# Side-chain requirements of a nanobody directed at CyaY

The face of a β-sheet poses an awkward chemical problem for a binder, which must cover nonpolar side chains without stranding the polar and charged groups among them. The site considered here, on the iron-sulfur cluster assembly protein CyaY from Thiomonas, consisted mostly of strand residues, with valine, isoleucine, alanine and tryptophan lying among amides, histidines and arginines. All structures described below, and all gains and losses in binding, were computational estimates rather than measurements.

Target sequence: MSDTLDDTRYLQIAEQAMAAIEAAADAADLDSKRDGSVLRLELDSGDQVIINLQQPTHQVWLASRAGAHHFVWSGSHWCDTRTGETLGAALHRVMQTLDAPSLDLPTL

Starting nanobody (VHH) sequence: QVQLQESGGGLVQPGGSLRLSCAASGFTIDDYSMSWVRQAPGEGREWVSYIFVAIGASYYADSVKGRFTIARDNVKNTLYLLMDSLKSDDTAVYYCARAEDKYSPTEDLSLFDVWGQGTQVTVSS

Co-folded model of the target and the binder:
């Protein structure tokens, strides 16, 4: 998927994803902390899930002990640059792998 | 003082292998996203791989995935790049670098605050 977004549009849709993840984490009673471009979820196990904005490449990154993934905007979803998996599906799978509460992310 | 020191570069034939080392001092590598970056003659710097031990994540540029492995030894506080199936296009100075924020993996070279001096890898028949 080619990157045709300007920086402003990238930040708008990336911040929407971060806000959705943060709201879902709050609804699941998980600790979350936003520090600039980084959203960190702390699980009851002590595991962390990091969602990170990468403005120079217009990407969103997801990192945990279940793996690292880079996402680009497809026009409708954030999609893994290598597998095409959506960010929402990737987060669902990561949370299952880490034995953590599901996140309700219908728009991701 | 915070320092990174690379070693292990050299001349190797195509298809060969090398292991690069990066000894860190003044900080614990497990607390940071650590990267390898390379610069081929006459080109800009190209990010190669990161490892983020505190989270347990690593990632590779497409050009090296499947051939290179990033690793670390926490006892020695040392980062490694294991390079297999080397090609002439891999000829470059290889640097290790530390991302400035502890919990922010990045490919953005402007966000690296500590760099090593580099070690030369030359792949030539």
């Amino acid at each position: 998927m080619s990157d045709t977004l300007d920086d402003t549009r990238y930040l708008q849709i990336a911040e929407q994803a971060m806000a959705a993840i943060e709201a879902a984490a709050d609804a699941a009673d998980l600790d979350s902390k936003r520090d600039g471009s980084v959203l960190r979820l702390e699980l009851d196990s002590g595991d962390q899930v990091i969602i990170n904005l990468q403005q120079p490449t217009h990407q969103v990154w997801l990192a945990s002990r279940a793996g690292a993934h880079h996402f680009v905007w497809s026009g409708s979803h954030w999609c893994d640059t290598r597998t095409g998996e959506t960010l929402g599906a990737a987060l669902h799978r990561v949370m299952q792998t880490l034995d953590a509460p599901s996140l309700d992310l219908p728009t991701l | 003082q915070v320092q990174l020191q690379e070693s292990g570069g050299g001349l190797v034939q195509p298809g060969g292998s090398l292991r690069l080392s990066c000894a860190a001092s003044g900080f614990t590598i497990d607390d940071y996203s650590m990267s390898w970056v390379r610069q081929a003659p006459g080109e800009g710097r190209e990010w190669v791989s990161y490892i983020f031990v505190a989270i347990g994540a690593s990632y590779y540029a497409d050009s090296v995935k499947g051939r290179f492995t990033i690793a670390r030894d926490n006892v020695k506080n040392t980062l490694y790049l294991l390079m297999d199936s080397l090609k002439s296009d891999d000829t470059a100075v290889y640097y290790c670098a530390r991302a400035e924020d502890k919990y922010s993996p990045t490919e953005d070279l402007s966000l690296f605050d500590v760099w090593g001096q580099g070690t030369q890898v030359t792949v030539s028949s």

Residues were numbered sequentially along each chain, without an antibody numbering scheme. In the starting model, the binder's CDR2 loop lay across target I50, W61, A63, A68 and H70, while CDR3 reached target R40, N52, Q54, P56 and W61. Binder framework residues Y60 and D62 engaged target R82. Each mutant was made from, and compared with, the current lead, initially the starting design.

## 1. I55E

Binder I55, in CDR2, rested against target I50, A63 and S64 and shared a main-chain hydrogen bond with target R65. The prediction was that I55E weakened binding greatly, and it was not kept. The mutant could not be placed reliably on the target, but a likely cost was the burial of a carboxylate against a largely nonpolar patch.

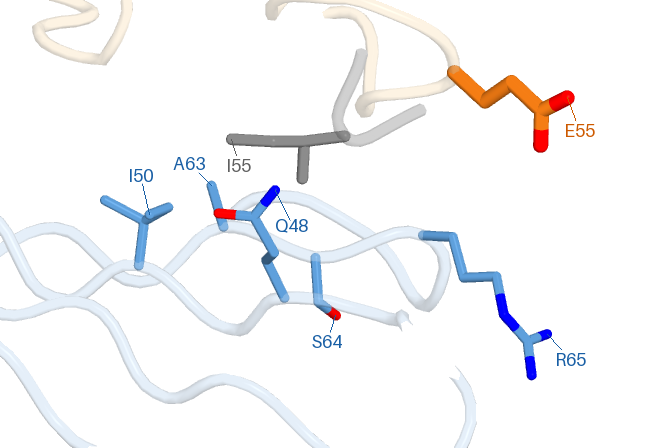
I55E laid onto the lead's pose near target I50, A63, S64 and R65, with the old side chain gray, the new one orange and target residues blue. These views use one predicted model apiece and draw its polar contacts as dashes; some don't hold up in repeat predictions, and the text doesn't count them.

## 2. L111F

Binder L111, in CDR3, had no persistent contact with the target. Predicted binding by the L111F mutant trailed far behind that of the current lead, which was retained. No dependable binding geometry emerged, and the contacts did not explain the loss. The larger ring may have disturbed the conformation of CDR3.

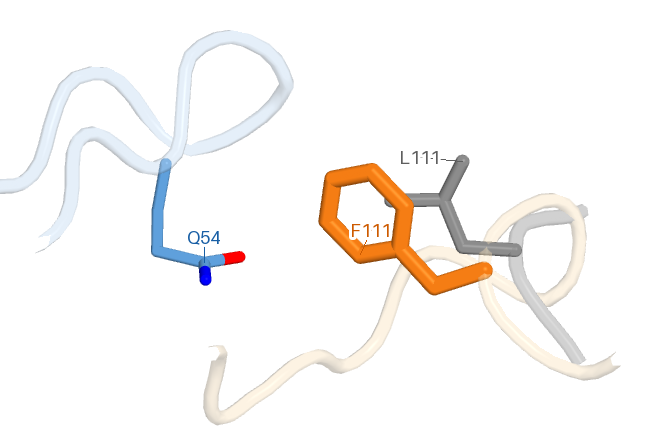
L111F laid onto the lead's pose, with target Q54.

## 3. Y59R

Binder Y59, in CDR2, lay against target A68, H70 and R82 and formed a hydrogen bond with that arginine. What Y59R did to computed binding was weaken it severely, so the lead stood. The new contacts were uncertain. In this background, trading an aromatic ring for a positive charge beside target R82 may have been costly.

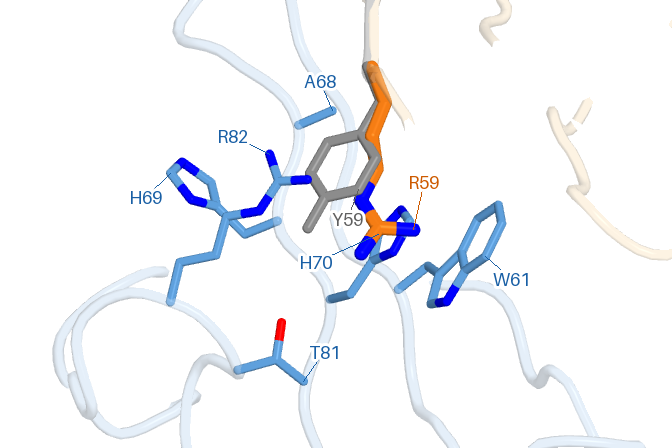
Y59R superimposed on the lead's pose, beside target A68, H70 and R82.

## 4. Y50L, A57N and S58F

Three CDR2 residues were replaced together. Binder Y50 had contacted target W61 and hydrogen-bonded to H70; binder A57 had grazed target A63, S64, G67 and A68, and binder S58 only A68. Checked in silico, the mutant looked like a major downgrade and was dropped. Its placement was unresolved. Lost aromatic contact and crowding near the target strand were both plausible, but no single replacement could be blamed.

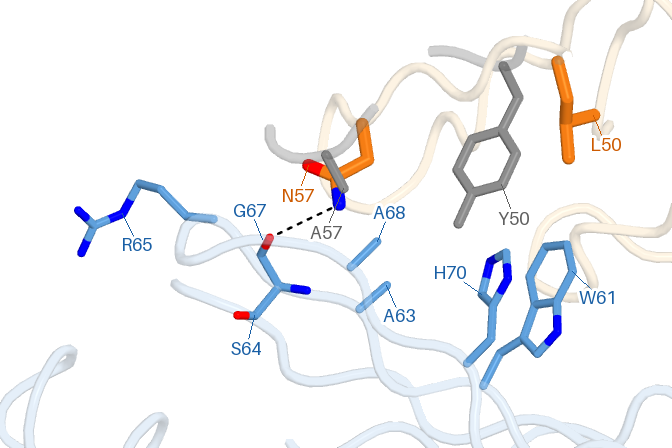
A57N and Y50L among target W61, A63, S64, A68 and H70.

## 5. E107F

Binder E107, in CDR3, leaned on the indole of target W61. For the interaction with CyaY, E107F was predicted to be strongly unfavorable, and glutamate stayed. The model offered no trustworthy complex, suggesting that an aromatic neighbor for the tryptophan could not substitute for the flexible, charged side chain.

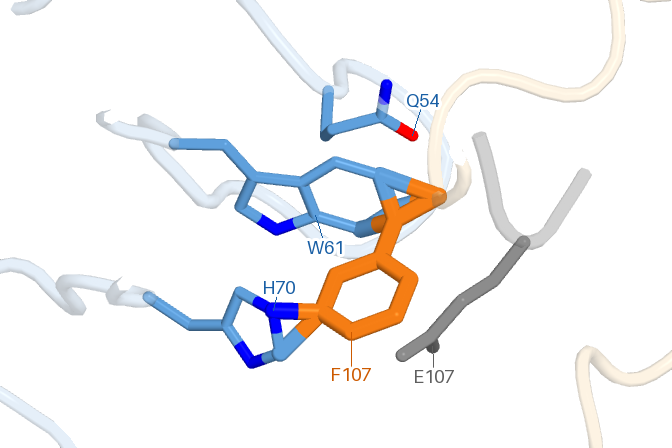
E107F with target Q54, W61 and H70.

## 6. P105F, T106G and E107P

In CDR3, binder P105 touched target W61 and made backbone hydrogen bonds to N52 and Q54. Binder T106 also bonded to target Q54, and binder E107 met target W61. The expectation from modelling was that the three replacements weakened binding sharply, and none was carried forward. No clear pose resulted. Moving a proline and introducing a glycine may have reshaped the loop, although their effects were inseparable from that of the phenylalanine.

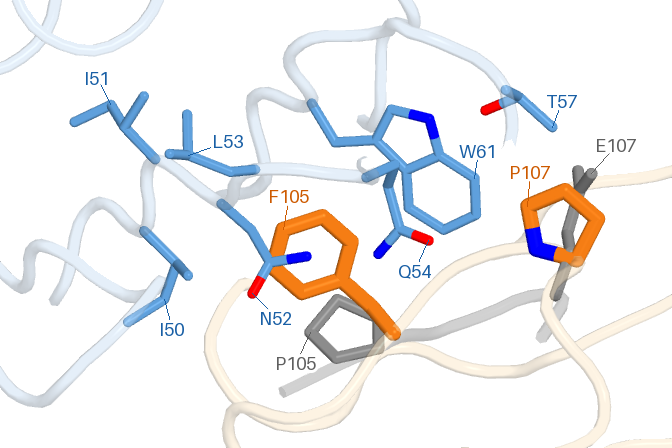
P105F and E107P laid onto the lead's pose, near target I50, N52, Q54 and W61.

## 7. A57Q

Binder A57 made only glancing contact with target A63, S64, G67 and A68. Modelled binding by the A57Q mutant fell far short of the current lead's, so alanine remained. The mutant's orientation was undetermined. One inference was that CDR2 approached these small target residues too closely to accommodate glutamine.

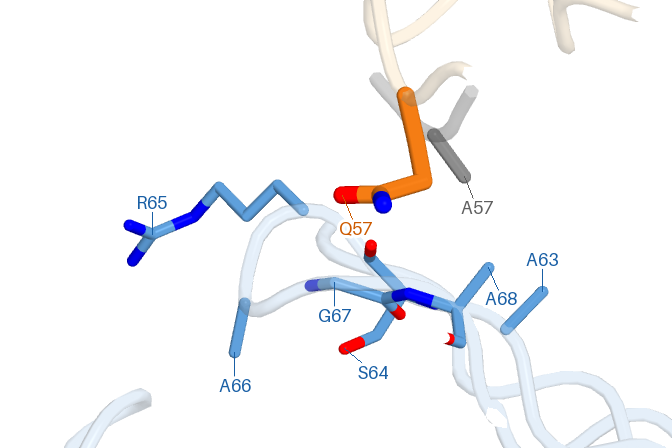
A57Q overlaid on the lead's pose, beside target A63, S64, G67 and A68.

## 8. E107S

This replacement put a short, neutral serine where binder E107 had met target W61. Its predicted effect on binding was to weaken it greatly, leaving the lead unchanged. No contacts could be assigned with confidence. Serine lacked both the reach and the charge of glutamate, and either might have mattered.

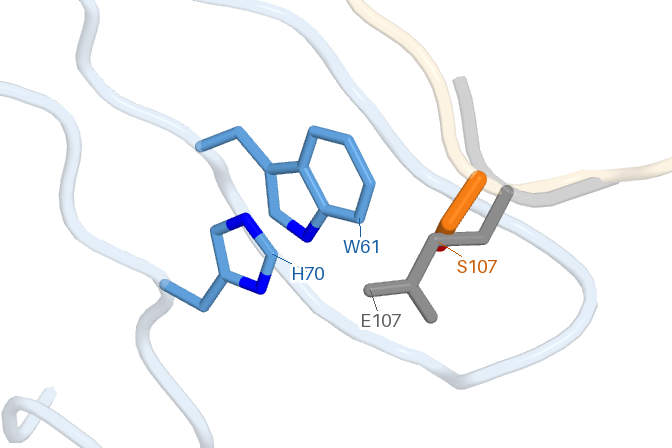
E107S laid onto the lead's pose, with target W61 and H70.

## 9. S104K, T106A and D108R

Within CDR3, binder S104 brushed target V38 and N52, binder T106 hydrogen-bonded to target Q54, and binder D108 lay against target P56. Examined computationally, the triple mutant appeared a much poorer binder and was set aside. It had no well-defined pose. The replacements removed a hydrogen-bonding hydroxyl and made the loop considerably more positive, but their separate costs were unknown.

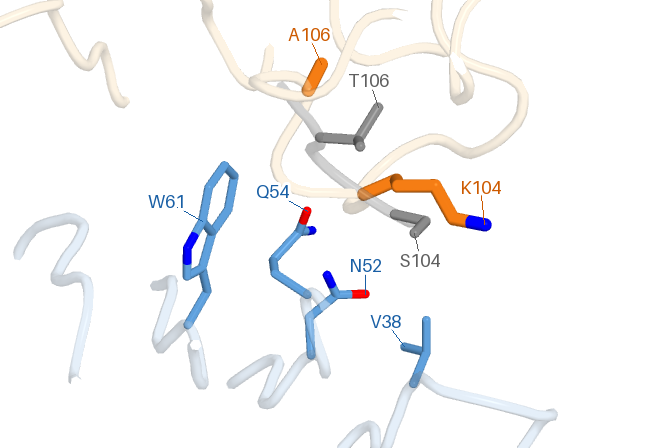
S104K and T106A superimposed on the lead's pose, near target V38, N52, Q54 and W61.

## 10. E107D

E107D preserved the charge of the binder residue adjoining target W61 while shortening it by one methylene group. The computed effect was highly unfavorable, and the lead was kept. Although the complex could not be modelled reliably, comparison with phenylalanine and serine suggested that the position needed glutamate's length, perhaps to place its carboxylate. Charge alone appeared insufficient.

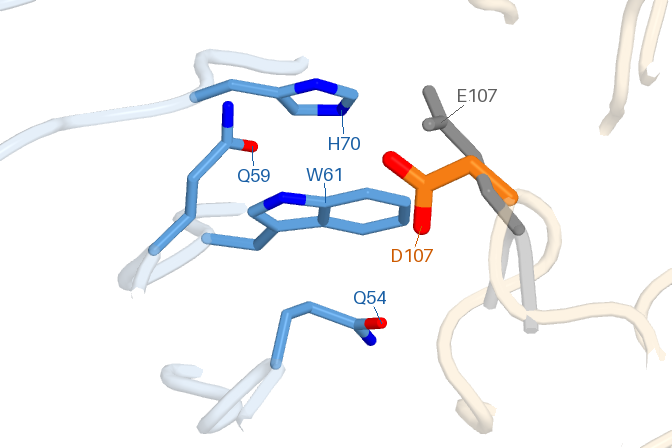
E107D laid onto the lead's pose, among target Q54, Q59, W61 and H70.

## 11. Y103D, P105R and E107Y

Binder Y103 rested on target R40, while binder P105 and E107 both touched target W61, with the proline's backbone bonded to target N52 and Q54. The estimate was that this combination weakened binding drastically, and it was discarded. No credible pose was obtained. Losing the glutamate might have sufficed, given the single mutants at that position, but the two new charges could also have contributed.

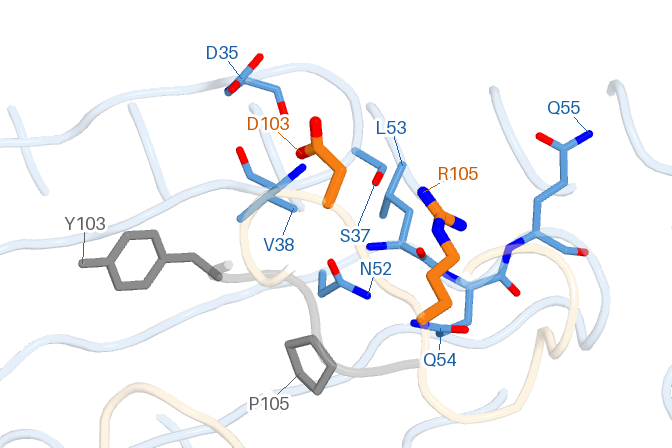
P105R and Y103D overlaid on the lead's pose, near target D35, V38, N52 and Q54.

## 12. I55V

I55V removed one carbon from the binder side chain that covered target I50, A63 and S64, at a position whose backbone bonded to target R65. Predicted binding lagged far behind that of the current lead, so isoleucine stayed. The mutant's placement was uncertain. Together with I55E, this suggested that the patch required a nonpolar side chain large enough to fill it.

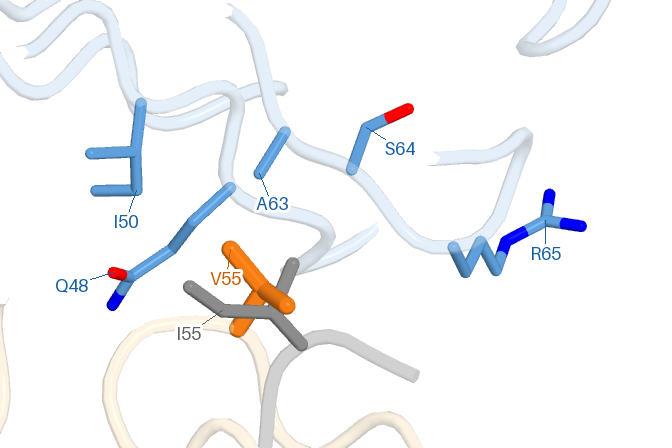
I55V with target Q48, I50, A63, S64 and R65.

## 13. P105L

Binder P105 contacted target W61 and made backbone hydrogen bonds to target N52 and Q54. What P105L did to modelled binding was strengthen it, and this mutant became the current lead. Leucine preserved those interactions and also reached target I50, while binder Y50 gained contact with target A68. The longer aliphatic side chain probably covered nonpolar surface that the compact proline ring had left open.

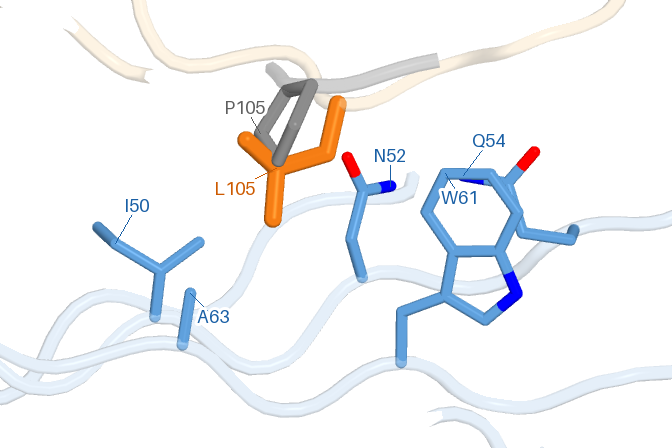
P105L among target I50, N52, Q54, W61 and A63.

## 14. F52M

Binder F52, in CDR2, lay against target I50. Checked in silico, F52M looked like an upgrade, and it joined P105L in the current lead. Methionine kept the same contact, but its neighbors shifted. Binder S58 formed a main-chain hydrogen bond with target A68, and binder A57 settled against target S64. Binder Y50 moved from target W61 and A68 onto H70, while binder Y103 left target R40. A flexible, slimmer side chain may have let CDR2 sit closer to the target strand.

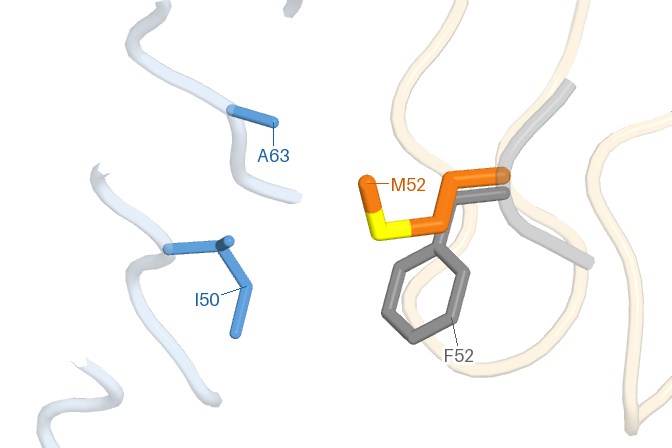
F52M beside target I50 and A63.

## 15. L105F

In the current lead, binder L105 touched target W61, and its backbone now hydrogen-bonded to target H70. L105F was predicted to be unfavorable, and leucine was retained. Phenylalanine contacted target N52 and W61 but lacked the bond to H70. The contact of binder A57 with target S64 also disappeared, as did the main-chain bond between binder S58 and target A68. The rigid ring may have pushed CDR2 away from the sheet.

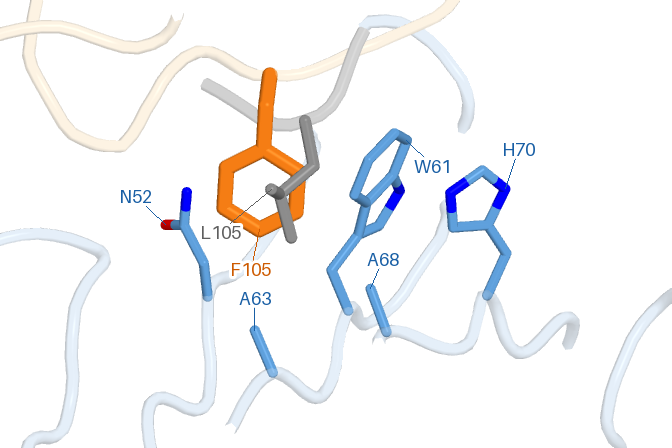
L105F with target N52, W61, A63, A68 and H70.

## 16. Y50F, Y59R and Y103W

Three binder tyrosines were replaced. Y50 had touched and hydrogen-bonded to target H70, and Y59 had lain against target A68, H70 and R82, bonding to the last. Y103 had covered target V38 and I50, with a backbone hydrogen bond to target N52. The prediction was that these replacements strengthened binding greatly, and all three entered the current lead.

Binder F50 now met target A68. Binder R59 retained the tyrosine's neighbors and hydrogen-bonded to the backbone of target A68, despite the nearby positive charge of target R82. Binder W103 kept its predecessor's interactions and added target R40. Elsewhere, binder M52 shifted from target I50 to A63, and binder L105 gained target A63 and A68.

Broader coverage of the sheet was a plausible cause, but no replacement could be credited individually. Because Y59R alone had fared far worse in the starting design, its acceptability apparently depended on the accompanying or earlier replacements.

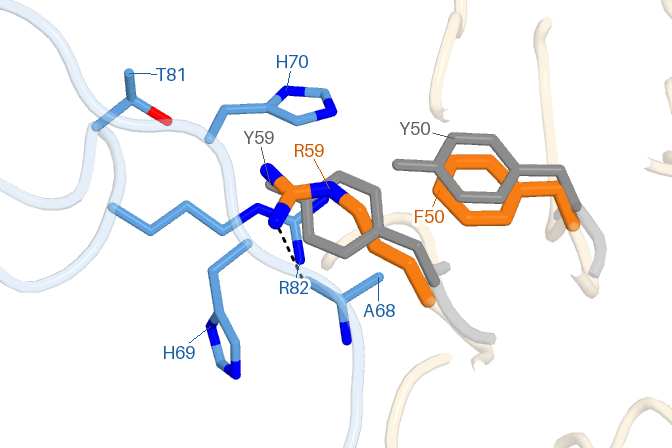
Y59R and Y50F near target A68, H69, H70, T81 and R82.

## 17. L105F

L105F was examined in the new background, where binder L105 lay among target W61, A63, A68 and H70 and made a backbone hydrogen bond to H70. Computed binding trailed that of the current lead by a wide margin, so leucine stayed. Phenylalanine only skimmed target W61 and H70, and binder E107 lost its contact with target H70. The closer fit around leucine had probably left even less room for a ring.

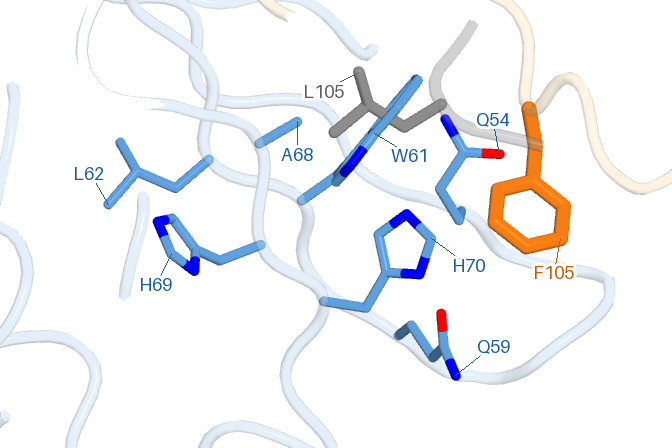
L105F among target Q54, W61, A68 and H70.

## The resulting design and the preferences of the site

The best design overall was mutant 16, which carried Y50F, F52M, Y59R, Y103W and P105L and was predicted to bind far better than the start, with a confidently modelled interface.

Final sequence: QVQLQESGGGLVQPGGSLRLSCAASGFTIDDYSMSWVRQAPGEGREWVSFIMVAIGASRYADSVKGRFTIARDNVKNTLYLLMDSLKSDDTAVYYCARAEDKWSLTEDLSLFDVWGQGTQVTVSS

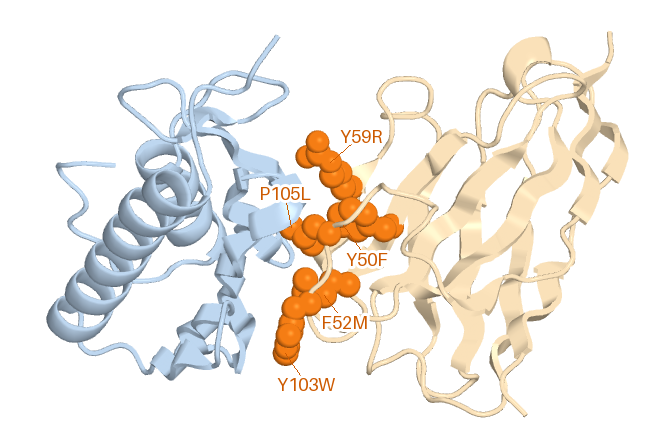
The whole final complex, with the target pale blue, the binder pale orange and side chains that differ from the start as orange spheres.

The predictions favored closely fitted nonpolar side chains over the target's sheet. Binder position 55 called for isoleucine against target Q48, I50, A63 and S64, and position 105 for leucine among target W61, A63, A68 and H70. A flexible methionine at binder position 52 and a small alanine at 57 suited the surface around target A63, alongside the main-chain bond from binder S58 to target A68. Binder F50, R59 and W103 were supported only as a set, with the first two at target A68 and the tryptophan spanning target V38, R40 and I50.

The favored model also supplied polar partners for target R82: salt bridges from binder D62 and E107, and a backbone hydrogen bond from binder Y60. Of these three, only position 107 was varied, and glutamate was preferred to every alternative tried.

In the backgrounds examined, the predictions argued against shortening or charging binder I55, enlarging A57, placing phenylalanine at 105 or 111, and introducing R59 into the starting design alone. Even conservative replacements such as I55V and E107D carried large predicted penalties, suggesting that side-chain length mattered at this site as well as chemical class.